The binder, an antibody Fv, covers a patch of loops and neighbouring strands on its target, an immunoglobulin-like domain-containing protein from Faecalicoccus pleomorphus. All structures and outcomes here are computed predictions, untested by experiment.

Target sequence: MEVINASPIMNAEDKTLTVGDTFDTMEGVSATDKEDGDLTDTIQITENTGDISKVGKYTVVYEVKDSDGIRVVQMIFVIVEEKQTDADDVAKPEDDL

Starting design: VH: QVQLVQSGAEVKKPGSSVKVSCKASGGSDSSNDFSWVRQAPGQGLEWMGWINPVSGKTNYAQKFQGRVIITADESSNTAYMELNSLKSEDTAVYYCAKGPPPPSGGFPSPSDYLLEIWGQGTMVTVSS VL: DIVLTQTPLSLPVSLGDQASISCRSSQSLLYSNGKTALHWYLQKPGQSPKLLIYKVSNRFSGVPDRFSGSGSGTDFTLKISRVEAEDLGVYFCSQIGRGFRTTFGAGTKLELK

Modelled complex:
């Protein structure tokens, strides 16, 4: 007889933001466990040292535990960039035709 | 000290549209969201949505999705709320509001957000 | 969306009374960073709402210390230790959730008996 204890599965993705943007650290973040079901509301953010006002590459770290105390940790990168101007749209006409 | 000054009262017919402006003045951080909240006569407060004036990102309450358009002009520190296909139940005072600047000690979360400063309100009356 | 239920909807008082207003949420407001975005606003007759209490228990600048907020999880309370005439109006609780989506309670009208 075998006891199967599955670890939680966490979904979180890297982000690219503009300086001063509105960012919800839980956007697109979820966790599930075969035994416990949806654990998303129990996710803890254990590191969040970014600065939305400054260009840079930052991290956010998420942690979830199931009812058996099995722990999953996931880190994402958050890139904060300068606001792009409409120069990208204007640059399309720079094709020499 | 930040102030939010809204455009004047409007009287509209059913089926038309209204666009209310909200200008932030007083030298505050212009990067935080403008939120829109309405209040029908004798009723409570109803959140409509927000815009981030830097990125142009919006989030609308489900009730208004498809009828509301919130825009911003970062250079003038002005946000706009347009409500289409007006009905008599849209008669209300429309408020804009702003929260404090984002904290510097990490990316903000909903727990860091609030509606600190409110405009004077704009009465929109929808009647035939 | 998270539903906030305020009780009572009308609270008649005499000046000098204590007053207590309840706000109950349809789900826990304890967020993943251990904090709670539950706020209280006062709207006096003919005025815009004004921030009174933020993050459950913090008085906003200029708010007298007769106002206090408390609670956790789903149950929150605003108390006024001695009601003054300037305190009359409608009190709203609010919460801010995922996507910075806001909801309000229906309001509690504090009025003279």
């Amino acid at each position: 007889m075998e006891v199967i204890n599955a670890s939680p599965i966490m979904n979180a993705e890297d982000k690219t933001l503009t300086v001063g943007d509105t960012f919800d650290t839980m956007e697109g973040v979820s966790a599930t466990d075969k035994e416990d079901g949806d654990l998303t509301d129990t996710i803890q953010i254990t590191e969040n040292t970014g600065d939305i006002s400054k260009v840079g590459k930052y991290t956010v770290v998420y942690e979830v535990k199931d009812s058996d105390g099995i722990r999953v940790v996931q880190m994402i990168f958050v890139i904060v960039e300068e606001k792009q101007t409409d120069a990208d749209d204007v640059a399309k006409p720079e094709d020499d035709l | 000290q930040v102030q939010l000054v809204q455009s004047g009262a409007e009287v509209k017919k059913p089926g038309s549209s209204v666009k209310v402006s909200c200008k932030a003045s007083g030298g505050s951080d212009s990067s935080n969201d403008f939120s829109w909240v309405r209040q029908a006569p004798g009723q409570g407060l109803e959140w409509m949505g927000w815009i981030n004036p830097v990125s142009g990102k919006t989030n609308y309450a489900q009730k208004f999705q498809g009828r509301v358009i919130i825009t911003a002009d970062e250079s003038s520190n002005t946000a706009y709320m347009e409500l289409n296909s007006l009905k008599s139940e849209d008669t209300a005072v429309y408020y804009c509001a702003k929260g404090p600047p984002p904290p510097s000690g990490g990316f903000p979360s909903p727990s860091d957000y609030l509606l600190e400063i409110w405009g004077q309100g704009t009465m929109v009356t929808v009647s035939s | 969306d998270i539903v906030l239920t305020q009780t009572p909807l009308s609270l008649p008082v005499s000046l000098g009374d204590q007053a207590s207003i309840s706000c109950r949420s349809s789900q826990s407001l304890l967020y993943s960073n251990g904090k709670t975005a539950l706020h209280w606003y006062l709207q006096k007759p003919g005025q815009s709402p004004k921030l009174l209490i933020y993050k459950v228990s913090n008085r906003f600048s200029g708010v007298p210390d007769r106002f206090s907020g408390s609670g956790s999880g789903t149950d929150f309370t605003l108390k006024i230790s001695r009601v003054e005439a300037e305190d009359l109006g409608v009190y709203f609780c609010s919460q801010i959730g995922r996507g910075f989506r806001t909801t309000f309670g229906a309001g509690t009208k504090l009025e003279l008996k």

Binder residues are marked HC (heavy chain) or LC (light chain), and unmarked residues are the target's. Numbering is sequential along each chain.

## Step 1

Problem: HC G106, in CDR-H3, forms a backbone hydrogen bond with G50. Is HC G106R predicted to bind more tightly or more loosely than the start?

Solution: More tightly, so the change is kept. Arginine preserves the bond and rests against N48, probably adding contact that glycine cannot supply.

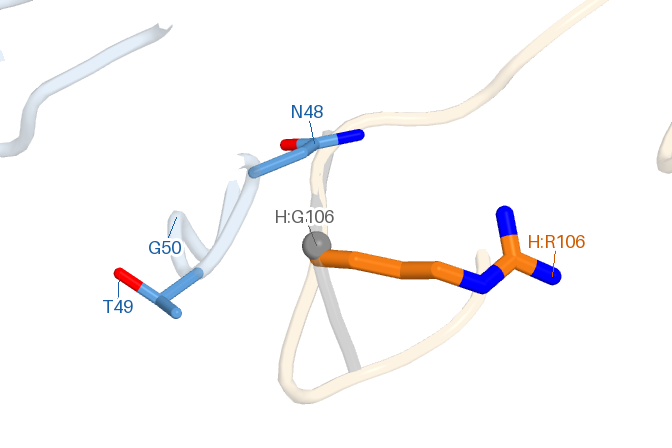
HC G106R near N48, T49 and G50, with the old side chain gray, the new one orange and target residues blue. Only one of the repeated predictions is pictured each time, with dashes for its possible hydrogen bonds; the text goes by what most predictions agree on, which may be fewer bonds.

## Step 2

Problem: HC F107 nestles among F23, G50, D51, I52, Y58, V60, V78 and V80, its backbone bonding to N48. LC R98, in CDR-L3, hydrogen-bonds to the M26 and V29 backbones. Is predicted binding better after HC F107Q and LC R98N?

Solution: No, far worse, with no reliable placement on the target. Glutamine likely suits the largely hydrophobic pocket poorly, and asparagine lacks arginine's reach. Either could be responsible.

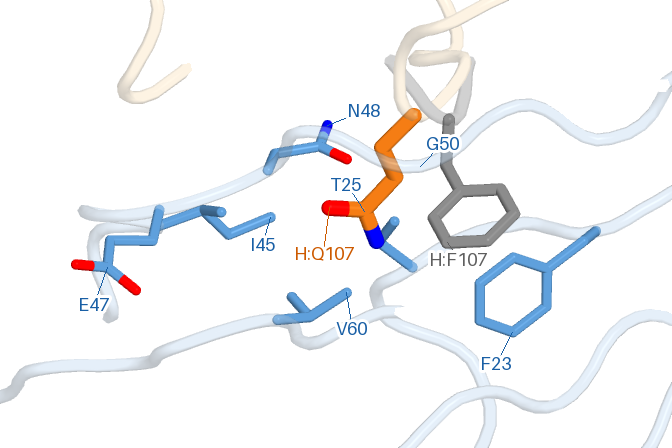
HC F107Q, laid onto the earlier pose, near F23, N48, G50 and V60.

## Step 3

Problem: HC N52, in CDR-H2, hydrogen-bonds to T22 and the G20 backbone, while HC P102 lies against I52. Would you expect HC N52Q with HC P102R to destabilise the complex?

Solution: Yes, severely, and the modelled pose becomes uncertain. Glutamine may overshoot the bonding partners, or arginine may put charge against hydrophobic I52.

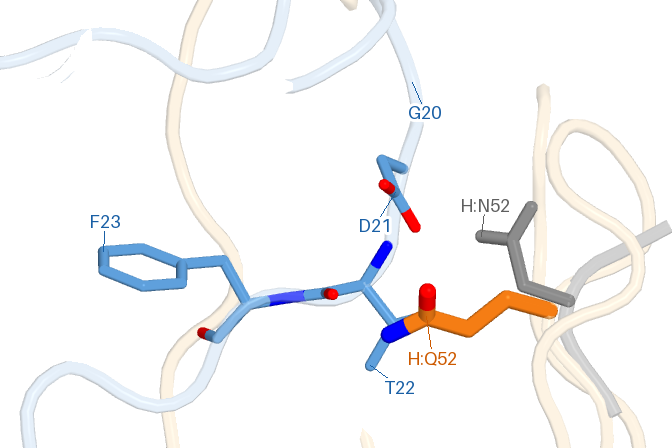
HC N52Q, laid onto the earlier pose, beside G20, D21, T22 and F23.

## Step 4

Problem: HC S55 hydrogen-bonds to D21, and HC P103 grazes D51. Up, down or flat: predicted binding after HC S55N and HC P103W?

Solution: Down. Asparagine keeps the D21 bond, while tryptophan finds no lasting contact. Bonds appear from HC G105 to G50 and from LC S32 to I43 and I45, so the contacts leave the decline unexplained.

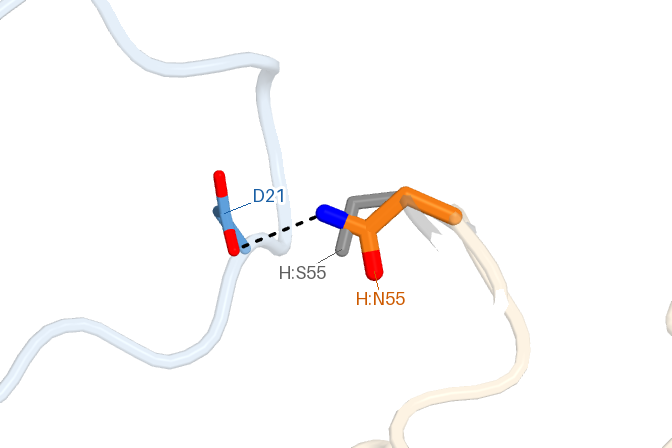
HC S55N beside D21.

## Step 5

Problem: HC P103 skims D51, and HC F107 fills the pocket. What do HC P103V and HC F107Y do to predicted binding?

Solution: They impair it greatly, leaving no dependable pose. Valine may loosen the loop, or tyrosine's hydroxyl may fit the pocket badly.

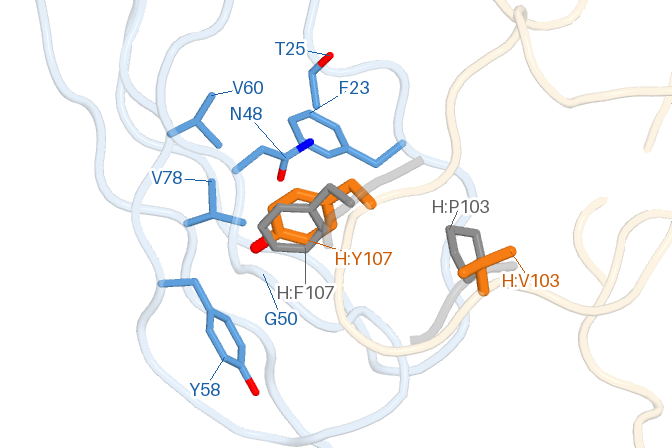
HC F107Y and HC P103V, with F23, Y58, V60 and V78.

## Step 6

Problem: HC N52 bonds to G20 and T22, and LC R98 to M26 and V29. State whether HC N52S with LC R98L is favourable for predicted binding.

Solution: Strongly unfavourable, and the binding position is unresolved. Serine may fall short of its partners, and leucine's side chain cannot hydrogen-bond. Neither change is isolated.

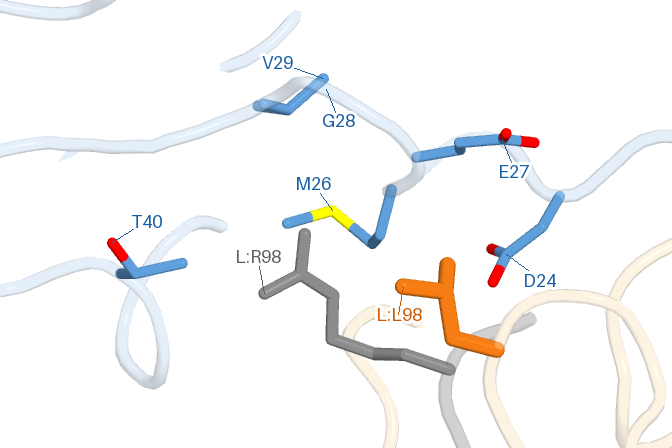
LC R98L near M26, E27 and V29.

## Step 7

Problem: HC S104 brushes D51, and HC R106 contacts N48 and G50. With HC S104D and HC R106I, is modelled binding tighter or looser than for the best design so far?

Solution: Much looser, with no trustworthy pose. Aspartate may repel D51, and branched isoleucine may distort the backbone that meets G50.

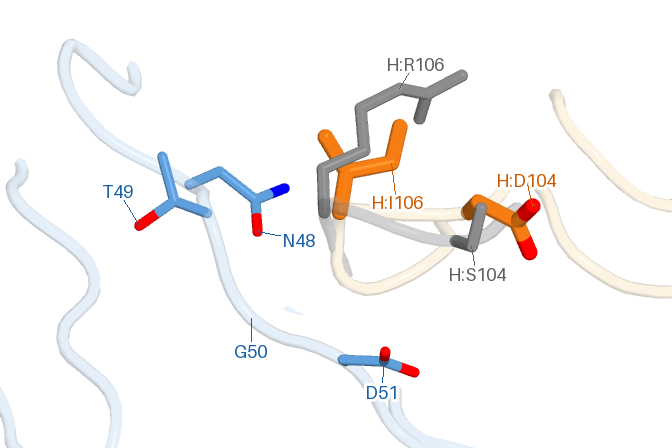
HC R106I and HC S104D near N48, G50 and D51.

## Step 8

Problem: HC F107 sits against F23, I52, Y58 and the pocket's valines. Does predicted binding improve with HC F107Y alone?

Solution: No, it is far worse, and the binder cannot be placed reliably. The pocket apparently tolerates a buried hydroxyl poorly. This change alone could account for step 5.

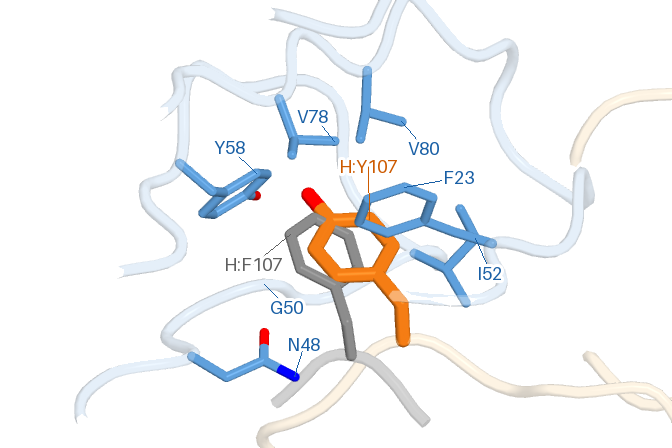
HC F107Y among F23, I52, Y58, V78 and V80.

## Step 9

Problem: HC P110 just reaches D24, and LC L30, in CDR-L1, has no lasting target contact. Should HC P110A with LC L30V destabilise the complex?

Solution: No, it is likely stabilised, and both changes are carried forward. Alanine still grazes D24 and valine stays clear, so the contacts do not explain the gain.

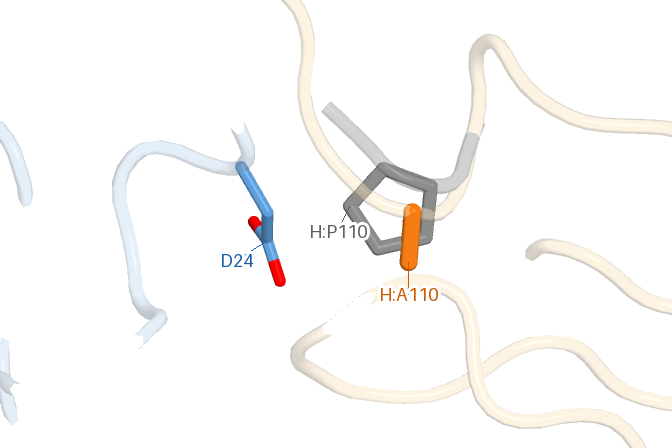
HC P110A beside D24.

## Step 10

Problem: The LC G99 backbone bonds to D24, and LC F100 lies across T22, F23 and D24. Does predicted binding rise, fall or hold after LC G99S and LC F100I?

Solution: It rises, and both are kept. Serine retains the bond, while isoleucine touches only D24. HC N52 loses its close fit against T22, but HC Y113 gains a hydrogen bond to the F23 backbone. Removing the ring may make room for it, though neither change is tested alone.

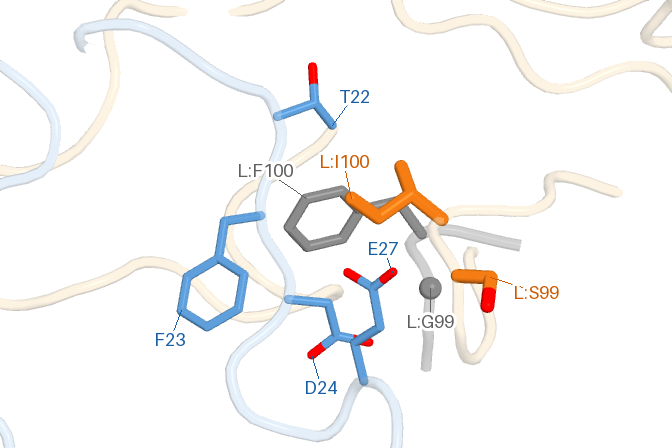
LC F100I and LC G99S near T22, F23 and D24.

## Step 11

Problem: Neither HC S111 nor LC K35 steadily touches the target. Briefly, how do HC S111A and LC K35N affect predicted binding?

Solution: Hardly at all, so they are dropped. Both replacements also stay clear, which is probably why.

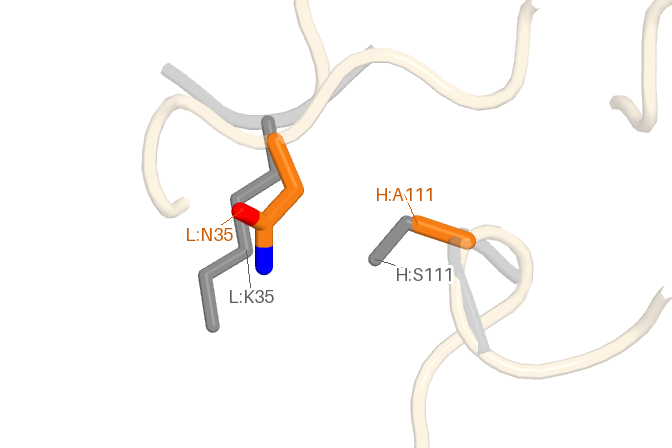
HC S111A and LC K35N, with no target residue close enough to draw.

## Step 12

Problem: HC D29, in CDR-H1, also lacks a steady contact, like LC K35. Is HC D29S with LC K35N predicted to be favourable or unfavourable?

Solution: Neither, and the pair is not kept. The new residues engage nothing, and the lost charges seem unimportant.

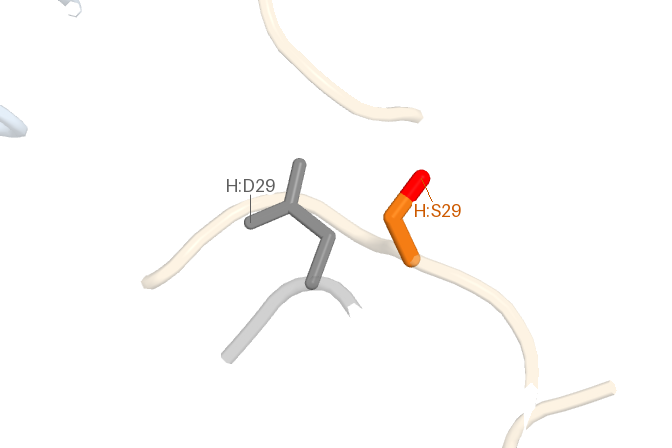
HC D29S, with no target residue nearby.

## Step 13

Problem: HC D29 and HC P100 make no regular contact. Do HC D29S and HC P100A tighten or loosen modelled binding?

Solution: It stays about level, so neither is adopted. Both positions remain out of contact, and a new HC A110 backbone bond to D24 brings no evident benefit.

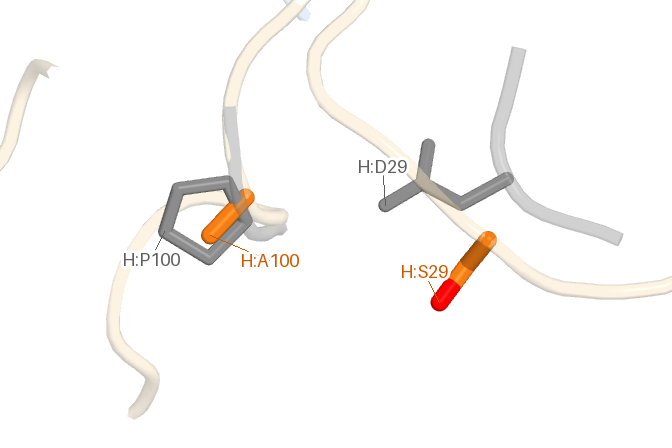
HC D29S and HC P100A, with no target residue in range.

## Step 14

Problem: HC S109 lightly touches F23, D24 and T25, and LC Y31 grazes D41. Is predicted binding better after HC S109N and LC Y31I?

Solution: No, far worse, although both light contacts persist. LC I100 loses its fit against D24, while HC A110 settles against D24 and HC P108 against I52. The loops may shift unfavourably, but the cause is unclear.

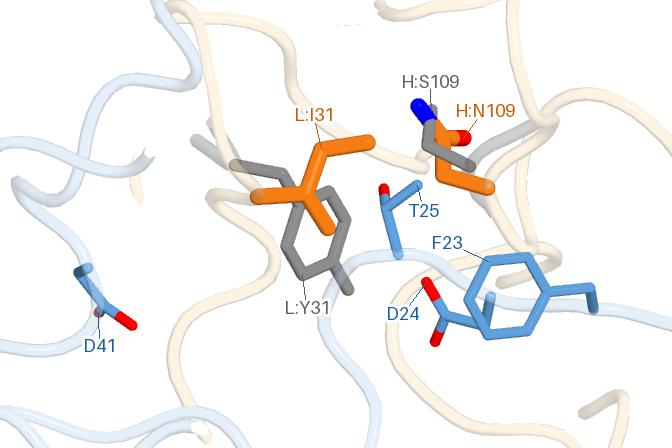
HC S109N and LC Y31I, with F23, D24, T25 and D41.

## Step 15

Problem: HC G56, in CDR-H2, has no steady partner. Would you expect HC G56D to destabilise the complex?

Solution: No, stability likely stays the same, and the change is dropped. HC A110 again bonds to D24, but the aspartate engages nothing and is presumably exposed to solvent.

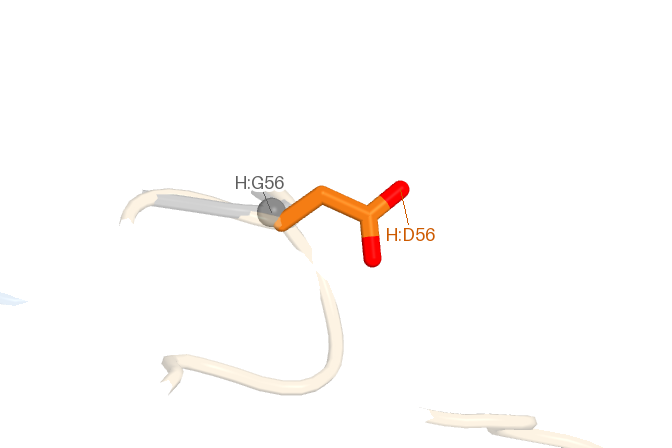
HC G56D, with no target residue close by.

## Step 16

Problem: HC A110 skims D24, and LC S32 rests on M26. Up, down or flat: computed binding after HC A110V and LC S32G?

Solution: Flat, so neither is kept. Valine fits more closely against D24, while glycine gives up M26 and only brushes D41 and I43. Gain and loss may cancel.

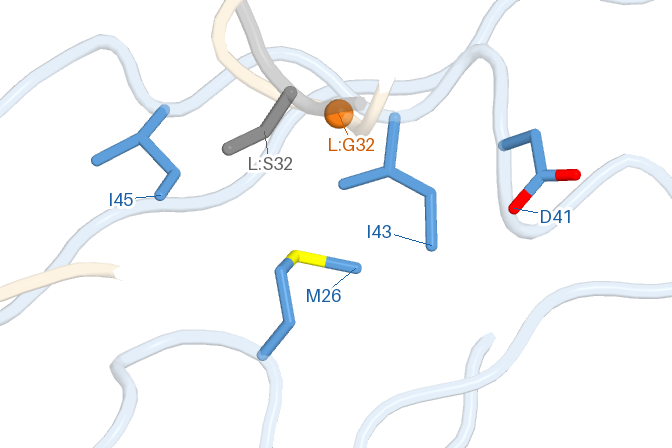
LC S32G near M26, D41, I43 and I45.

## Step 17

Problem: HC R106 rests on N48 and HC P108 on F23, and their backbones bond to G50 and T25 respectively. What do HC R106G and HC P108L do to predicted binding?

Solution: They impair it greatly. Both backbone bonds survive, but the N48 and F23 contacts go, as does that of HC F107 with D51. New contacts from HC N52 to T22 and HC A110 to D24 do not compensate. Step 1 suggests that losing arginine contributes, and losing proline may also slacken the loop.

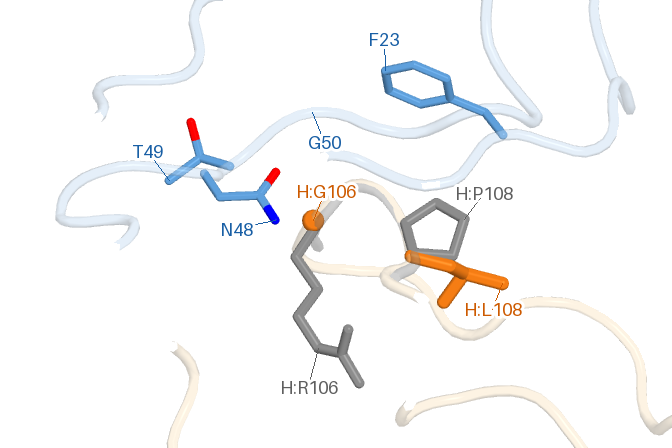
HC R106G and HC P108L near F23, N48 and G50.

## Step 18

Problem: LC G97, in CDR-L3, makes no lasting contact. State whether LC G97V is predicted to be favourable or unfavourable.

Solution: It looks neutral and is not kept. The HC A110 bond to D24 appears again, while valine seems to be accommodated without reaching the target.

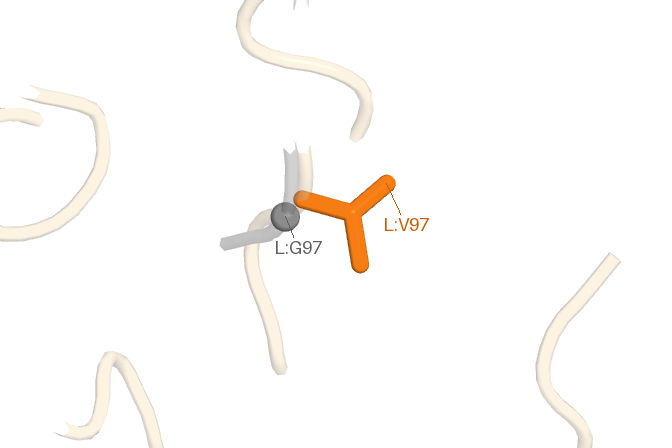
LC G97V, with no target residue near enough to show.

## The final design

The best design overall comes from step 10 and carries HC G106R, HC P110A, LC L30V, LC G99S and LC F100I. It is predicted to bind far better than the start, with a confidently modelled interface.

Final sequence: VH: QVQLVQSGAEVKKPGSSVKVSCKASGGSDSSNDFSWVRQAPGQGLEWMGWINPVSGKTNYAQKFQGRVIITADESSNTAYMELNSLKSEDTAVYYCAKGPPPPSGRFPSASDYLLEIWGQGTMVTVSS VL: DIVLTQTPLSLPVSLGDQASISCRSSQSLVYSNGKTALHWYLQKPGQSPKLLIYKVSNRFSGVPDRFSGSGSGTDFTLKISRVEAEDLGVYFCSQIGRSIRTTFGAGTKLELK

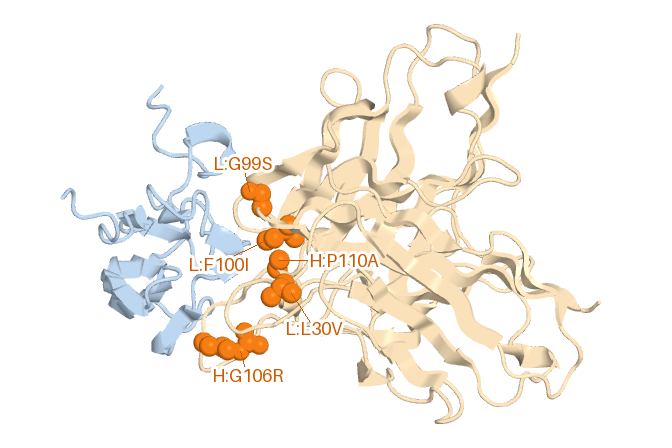
The final complex, with the target pale blue, the binder pale orange and side chains that differ from the start as orange spheres.

## What this target wants

The predictions favour phenylalanine at HC F107, in the pocket lined by F23, I52, Y58, V60, V78 and V80. Beside it, they prefer arginine to glycine at HC R106, against N48. Prolines HC P102 and HC P108 cover I52 and F23, though neither is tested alone.

The loop from G20 to T25 takes hydrogen bonds from polar side chains at HC D33, HC N52, HC S55, HC K57 and HC Y113. Salt bridges join HC K57 to E27 and HC E74 to K83. Near D24, the favoured design has small residues at HC A110 and LC S99, with aliphatic LC I100.

Above all, the predictions argue against polar groups at HC F107, even one hydroxyl. Paired changes also suggest caution at HC N52, LC R98, LC Y31 and the CDR-H3 stretch from HC P102 to HC S109. Changes away from the interface mostly leave predicted binding where it is.